# A nanobody against coatomer subunit zeta, residue by residue

An aspartate on a helix of the target, coatomer subunit zeta, is the distinctive residue of this site: the starting nanobody surrounds it with hydrophobic side chains and pairs its charge with an arginine. The structures and binding effects here are all computed, so experiments might show something different.

Target sequence: MDPGLSEPTLDVIKAIIIMDQDGHRILARYFDSAGALANEKAFEKTLFTKMGAAEVCMLEGLTCVHRYNVDLHLFVIGSGNQNPLLFSATLNCFYDALSLLFRKSVEKRALIDQLDTVFLILDEICDNGMILETDGNAVFSRLAIRGGDEDQNVSQLLQSAKDQLKWSLLK

Starting nanobody: QLQLVESGGGLVQAGGSLRLSCTASGSTNSMGWFRQGPGKEREFVAVINASGSSTYYVDSVKGRFTISRDNAKNTLYLQMNSLKSEDTAVYYCAALVLVGGGITRYWGKGTRVTVSS

This is the structural model for those sequences.
């Protein structure tokens, strides 16, 4: 493959991680195993320790974004050469989708009881490091697919929005 | 209404293996396994996406359990190796189905796994 490829890559997300208030993993999806990500336990310990209350941090060439509440710490890890706002949008999309699903605060017990559903939501937002969706209401609407009343063609519109987002990220 | 039928549970000695199966009466999205040990709450074990391309496991079973699916047969599998006494539980198949109006989870009746020392 040509190492001089100048176009942006599509696989900018390296991991999405959820930890409890003590920094123990609840769920993690890794899309890359290179460098610091080769040892997931060591990376997660460093991430939790170094991030503290920070919303954005650079760790070993990776951009790490973070959102937390009293129960949970959520992280999106991406390429250090990408705009951190992209990762923050992805993280907020994920949090918003969880909030809509649970209809209240996003809590540790709710996640643990529904890890299969949380996994499904992650698949709707990110595929193998490629960002598919950054609007939590769009994710929720897609998951809640409605049979053809005043919302006809919603699936088609969501697919168009995904395609536009991908092109927008490629510029 | 989607039906899930588990099989393959039984008594096995520590270090042994079992393979659980769960046959669904129709198409599903994600499928997974949960388990409930004696005196414990039901806990997540593993999940696989609709295509079978992505999986996730609770840490206590990583490297020992393998989830897989055969979509032509609408069947979910859990290969359990190097079994330990703490794996003793009723194992429940779960399936997520995306229908108009949301996500619906269906449960099997469960299959009992007992690991003797």
């Amino acid at each position: 493959m040509d190492p001089g490829l100048s176009e942006p890559t599509l696989d900018v997300i390296k991991a999405i991680i959820i930890m409890d208030q003590d920094g123990h993993r609840i769920l993690a999806r890794y899309f890359d195993s290179a460098g610091a990500l080769a040892n997931e336990k060591a990376f997660e310990k460093t991430l939790f320790t170094k991030m503290g209350a920070a919303e954005v941090c650079m760790l070993e060439g990776l951009t790490c974004v973070h959102r937390y509440n009293v129960d949970l710490h959520l992280f999106v890890i991406g390429s250090g050469n990408q705009n951190p706002l992209l990762f923050s949008a992805t993280l907020n999309c994920f949090y918003d989708a969880l909030s809509l699903l649970f209809r209240k605060s996003v809590e540790k017990r709710a996640l643990i009881d529904q890890l299969d559903t949380v996994f499904l939501i992650l698949d709707e937002i990110c595929d193998n490091g490629m960002i598919l969706e950054t609007d939590g209401n769009a994710v929720f609407s897609r998951l809640a697919i409605r049979g053809g009343d005043e919302d006809q063609n919603v699936s088609q519109l969501l697919q168009s929005a995904k395609d536009q987002l991908k092109w927008s990220l490629l510029k | 209404q989607l039906q899930l039928v588990e099989s393959g549970g039984g008594l096995v000695q520590a270090g042994g293996s079992l393979r659980l199966s769960c046959t669904a009466s129709g198409s599903t999205n994600s499928m997974g396994w949960f388990r409930q040990g004696p005196g414990k709450e039901r806990e997540f074990v593993a999940v696989i996406n609709a295509s079978g391309s992505s999986t996730y496991y609770v840490d206590s079973v990583k490297g020992r359990f393998t989830i897989s699916r055969d979509n032509a047969k609408n069947t979910l599998y859990l290969q359990m190796n190097s079994l330990k006494s703490e794996d003793t539980a009723v194992y429940y198949c779960a399936a997520l189905v995306l229908v108009g109006g949301g996500i619906t989870r269906y449960w099997g009746k469960g299959t009992r796994v007992t690991v003797s020392s």

Numbering is sequential along each chain, not by an antibody scheme. The aspartate is target D116, met by binder F34, V47, L96 and R105. Each mutant is compared with the reference, the best design so far, and its mutations carry forward only if it replaces that reference.

## The central helix and neighboring strand

A quick pass on V to I at position 47, L to F at 96 and G to A at 101 predicts much weaker binding. In the reference, binder V47 rests on target D116 and F119, binder L96 covers target D116, T117 and L120, and binder G101 makes a backbone hydrogen bond to target A144. The mutant cannot be placed reliably, so crowding is only a guess.

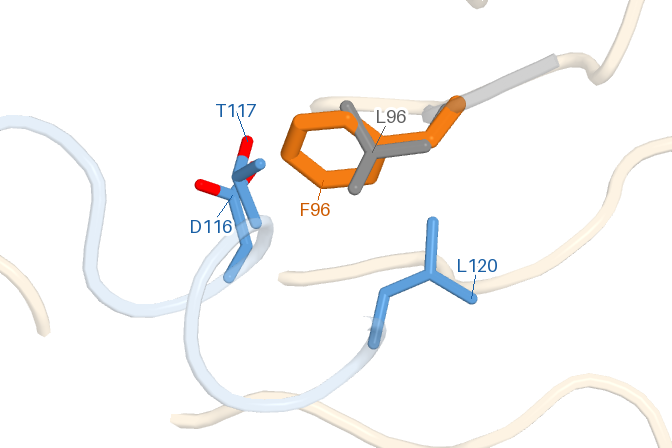
L (gray) to F (orange) at position 96, overlaid on the reference pose, with target D116, T117 and L120 in blue. Only one of the repeated predictions is pictured each time, with dashes for its possible hydrogen bonds; some don't hold up in repeat predictions, and the text doesn't count them.

When N to D at position 49 and I to G at 103 are introduced, the predicted complex is far weaker. No dependable pose emerges. Binder N49 normally hydrogen bonds to target D123, which an aspartate could repel, and glycine removes the side chain lying against target L120 and L143.

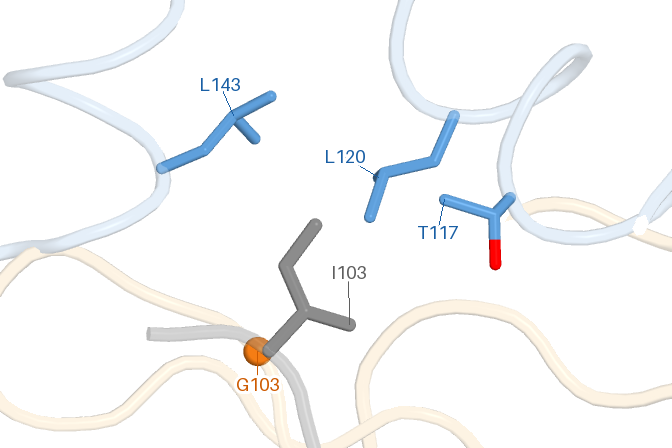
I to G at position 103, overlaid on the reference pose beside target T117, L120 and L143.

For V to K at position 47 with Y to L at 56, the prediction is a large loss of affinity. The binding geometry is uncertain, but lysine puts a charge where valine meets target F119. Leucine also gives up the tyrosine that lies on target L27, A28 and F119 and hydrogen bonds to the A28 backbone.

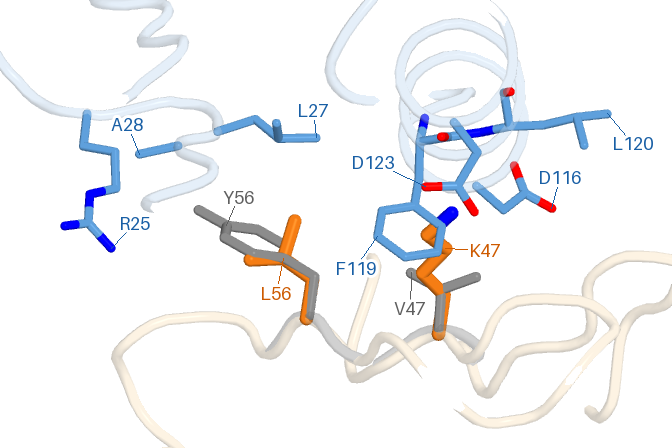
V to K at position 47 and Y to L at 56, overlaid on the reference pose near target L27, A28, D116 and F119.

## The binder loops and the rim

Carrying G to A at position 100 and G to R at 101, the nanobody is expected to bind more weakly than the reference. The glycines' backbone hydrogen bonds to target I145 and A144 disappear, and binder L96 and I103 both lose target L120. The effect seems to spread along the binder's long loop.

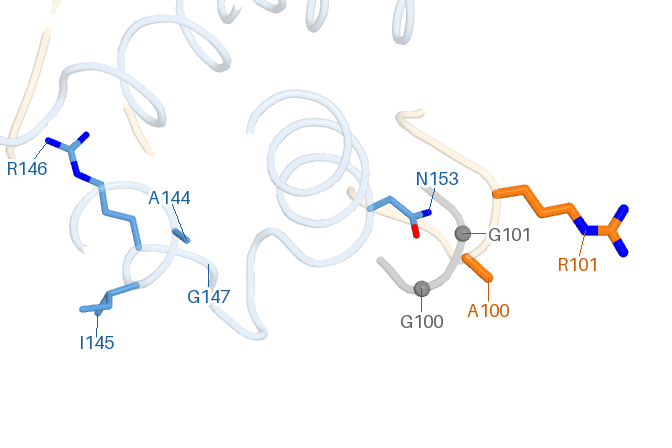
G to A at position 100 and G to R at 101, with target A144, I145 and R146.

Relative to the reference, S to N at position 27 with S to Y at 51 makes the modelled interaction stronger. This becomes the reference. Binder position 27 has no steady contact before or after, and the new tyrosine only grazes target R146, so the contacts hardly explain the gain.

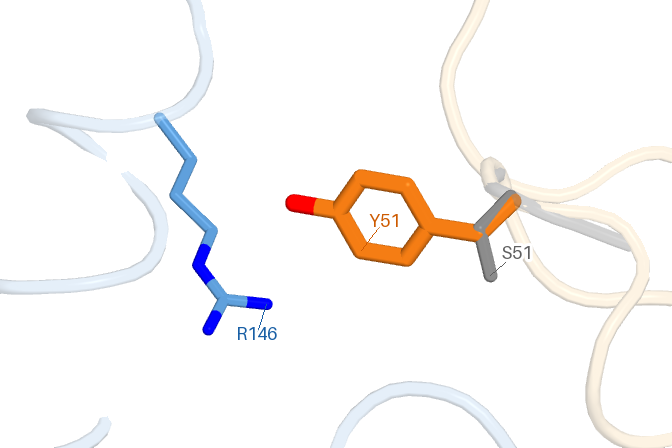
S to Y at position 51 near target R146, with the old binder overlaid on the new pose.

With S to F at position 30 and V to H at 99, predicted binding drops sharply. Binder S30 skims target F119 and L120 in the reference, while binder V99 leans on target Q152. A phenyl ring may be too large for that gap, though the mutant gives no trustworthy pose to check.

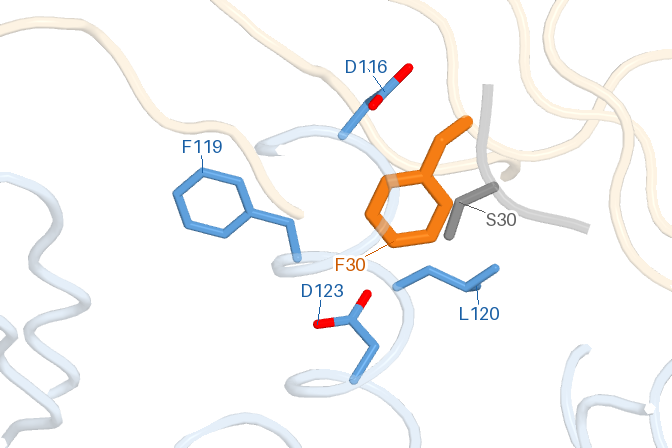
S to F at position 30, with target D116, F119, L120 and D123.

A quick pass on N to K at position 49 and L to I at 98 predicts better binding, and both carry forward. Lysine replaces the hydrogen bond to target D123 with a salt bridge and lies along target F119 and L120, a plausible match for a greasy stem with a charged tip. Isoleucine keeps target L143 and trades R146 and G147 for A144. The nanobody also shifts, moving its S54 hydrogen bond from target R29 to D123, so neither mutation can take sole credit.

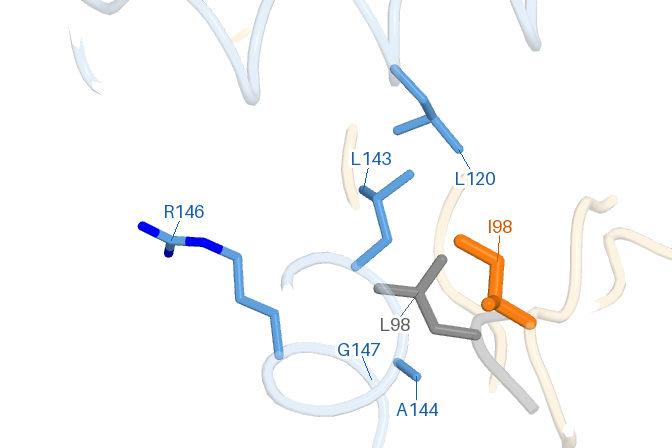
L to I at position 98, with target L143, A144, R146 and G147.

## Around the target's aspartates

When S to D at position 54 and L to F at 96 go in, the modelled complex is far weaker. It has no well-defined pose. Aspartate puts a negative charge where serine bonds to target D123, and phenylalanine may again overfill the space above target D116, T117 and L120.

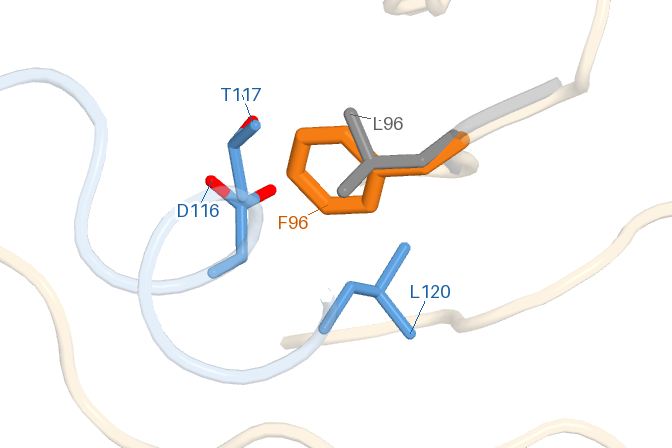
L to F at position 96, laid onto the reference pose against target D116, T117 and L120.

For A to Y at position 94, G to A at 100 and R to E at 105, the predicted outcome is a steep fall in affinity. In the reference, binder A94 brushes target D116, binder G100 brushes target S160 and Q164, and binder R105 forms a salt bridge with target D116 and a hydrogen bond with T117. Charge reversal is a natural suspect, but the mutant's placement is unresolved.

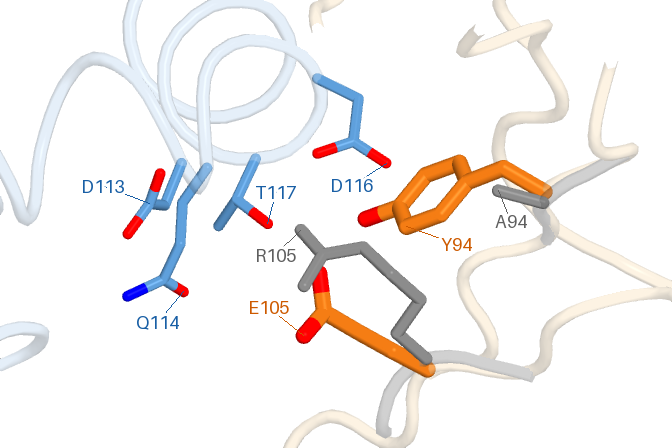
A to Y at position 94 and R to E at 105, overlaid on the reference pose near target D116 and T117.

Carrying G to A at position 100, G to R at 101 and R to Q at 105, the nanobody is predicted to be a much weaker binder. It finds no convincing pose. Both glycines only skim target Q164 in this reference, but the same pair of mutations has already fared poorly, and neutral glutamine cannot keep the salt bridge to target D116.

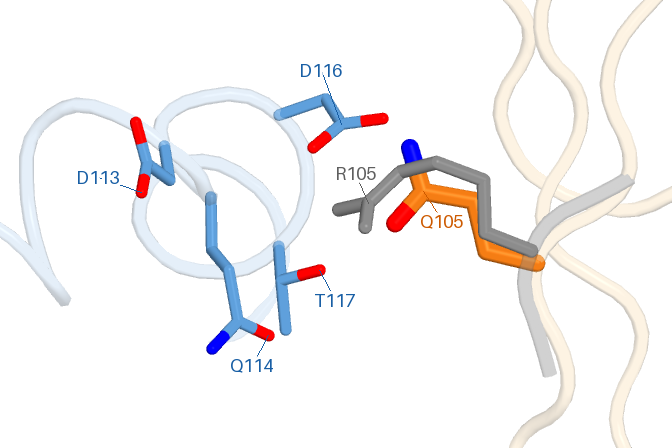
R to Q at position 105, overlaid on the reference pose near target Q114, D116 and T117.

Relative to the reference, Y to V at position 56, A to H at 94 and G to Q at 100 make the computed interaction far weaker. Of the replaced residues, binder Y56 is the most engaged, lying on target L27, R29 and F119 and bonding to the A28 backbone. Valine is probably too short for that job, although no reliable pose confirms it.

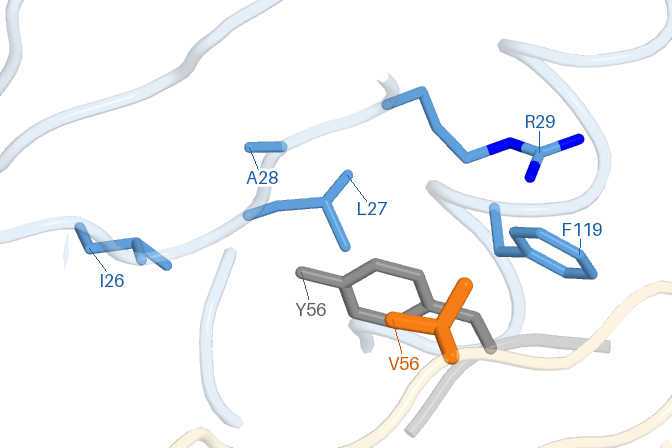
Y to V at position 56, with target L27, A28, R29 and F119.

## The long binder loop and the edges of the helix

With I to L at position 98 and G to R at 102, modelled binding holds about steady, and the reference stays. Leucine keeps target L143 and A144. Arginine brings a previously unengaged position close to the like-charged target R103, and the pose moves, breaking the bond from binder S54 to target D123. The contacts do not explain why this costs so little.

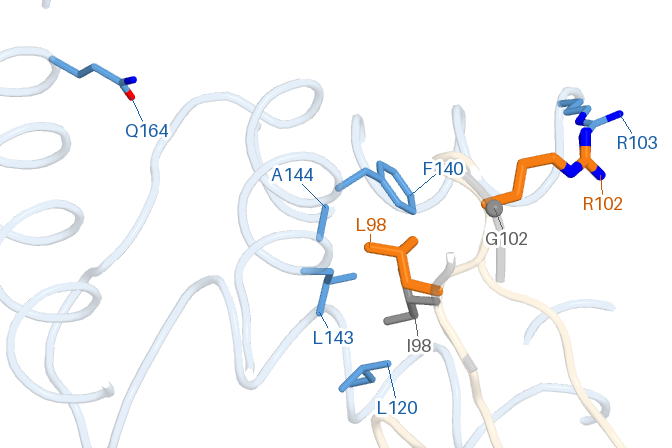
I to L at position 98 and G to R at 102, with target R103, L143 and A144.

A quick pass on T to F at position 55, G to T at 100 and G to S at 101 predicts improved binding, giving a new reference. Binder position 55 still just grazes target F119, while the two loop residues exchange light contacts with target S160 and Q164 for A144 and A161. Such faint contacts explain little, and the accompanying shift in pose may matter more.

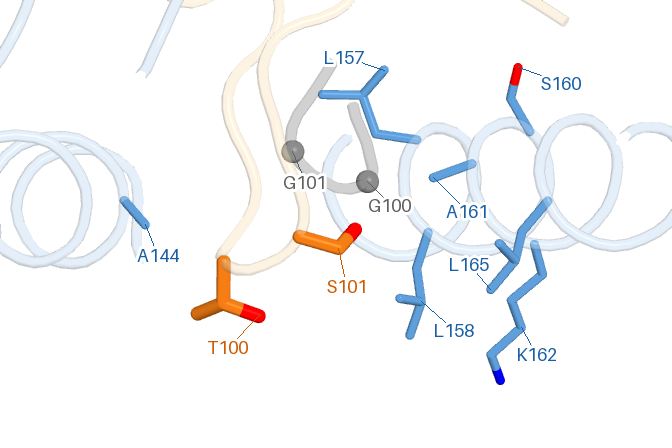
G to T at position 100 and G to S at 101, with target A144, S160 and A161.

When T to D at position 28, N to T at 29 and L to I at 96 are introduced, predicted binding is about the same, so none is kept. Neither binder D28 nor T29 holds a steady contact, and isoleucine retains target D116 and L120 but loses T117. Gains and losses may cancel as the nanobody resettles: its K49 leaves target F119 and gains a salt bridge to E124, while its D59 loses one to target K41.

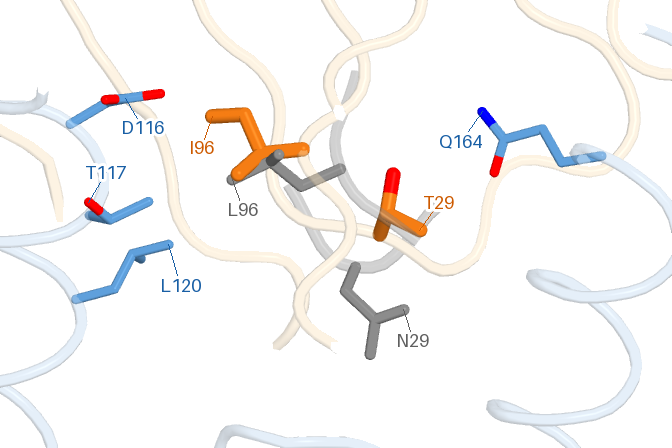
L to I at position 96 and N to T at 29, with target D116, T117 and L120 and the old binder overlaid on the new pose.

For L to N at position 96 with V to T at 99, the prediction is a loss of affinity. Asparagine hydrogen bonds to target D116 and T117 and still meets L120, while binder position 99 stays peripheral. The pose shifts, and binder R105 swaps its bond to target T117 for one to the D113 backbone. The new polar bonds may not repay the cost of shedding water and losing leucine's packing.

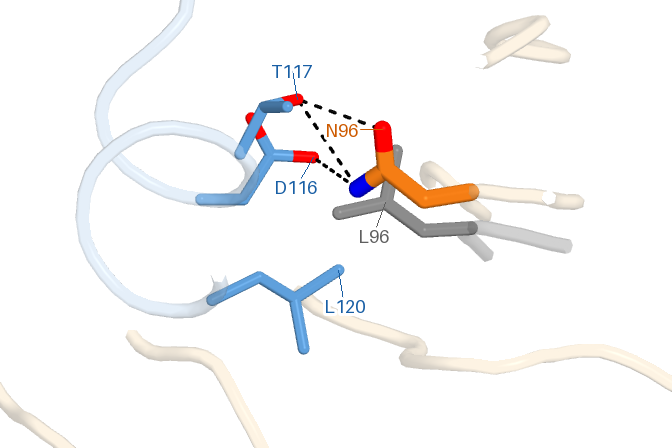
L to N at position 96, with target D116, T117 and L120.

Carrying I to L at position 98 and S to I at 101, the nanobody is expected to bind less tightly. In an altered pose, binder position 98 loses target L143 and A144, binder I103 loses target F140, and binder position 101 brushes target S160 instead of A161. Leucine at 98 keeps its contacts in an earlier mutant, so position 101 or the changed loop context may be responsible.

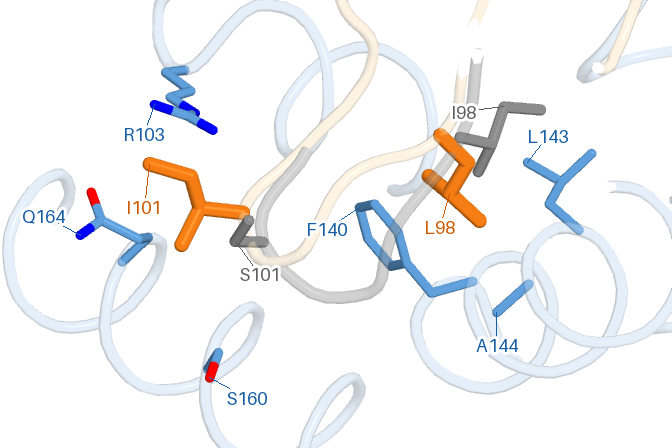
I to L at position 98 and S to I at 101, with target F140, L143, A144 and S160 and the old binder overlaid on the new pose.

Relative to the reference, N to S at position 27 with S to N at 54 leaves the predicted interaction about as strong, and the reference stands. Binder position 27 loses a faint contact with target N153. Despite some movement, binder N54 preserves the hydrogen bond to target D123 and rests against that residue instead of F119.

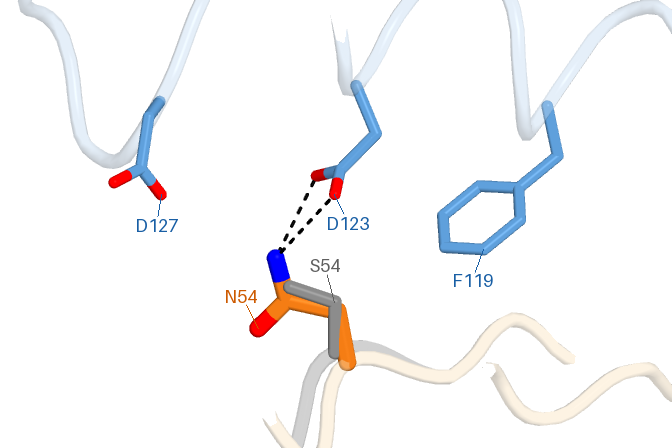
S to N at position 54, with target F119, D123 and D127.

## What this surface wants

The best design carries N27, K49, Y51, F55, I98, T100 and S101. It has a confidently modelled interface and is predicted to bind far better than the starting nanobody.

Final sequence: QLQLVESGGGLVQAGGSLRLSCTASGNTNSMGWFRQGPGKEREFVAVIKAYGSSFYYVDSVKGRFTISRDNAKNTLYLQMNSLKSEDTAVYYCAALVIVTSGITRYWGKGTRVTVSS

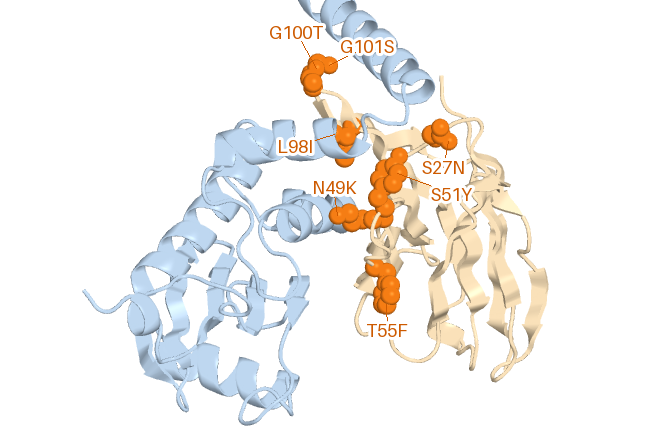
The final complex, with the target pale blue, the binder pale orange and the mutated side chains as orange spheres.

The predictions favor a hydrophobic cover over the target helix from L115 to L120, supplied by binder F34, F44, V47 and a leucine or isoleucine at 96. They also favor positive partners for its acids: binder R105 for target D116, and binder K49 for target D123, supported by a neutral hydrogen bond donor at binder position 54. Around this core, binder Y56 reaches the target strand, binder I98 and I103 meet target L143, A144 and F140, and binder E41 and D59 pair with target R109, R25 and K41.

Binder positions 100 and 101 need not be glycine, since threonine with serine appears in the best design, whereas alanine with arginine is disfavored. The predictions also argue against acids at binder 49, 54 or 105, losing the charge at 105 or the ring at 56, and putting rings at 30, 94 or 96 or asparagine at 96. Every mutant combines mutations, so these preferences for single positions remain inferences.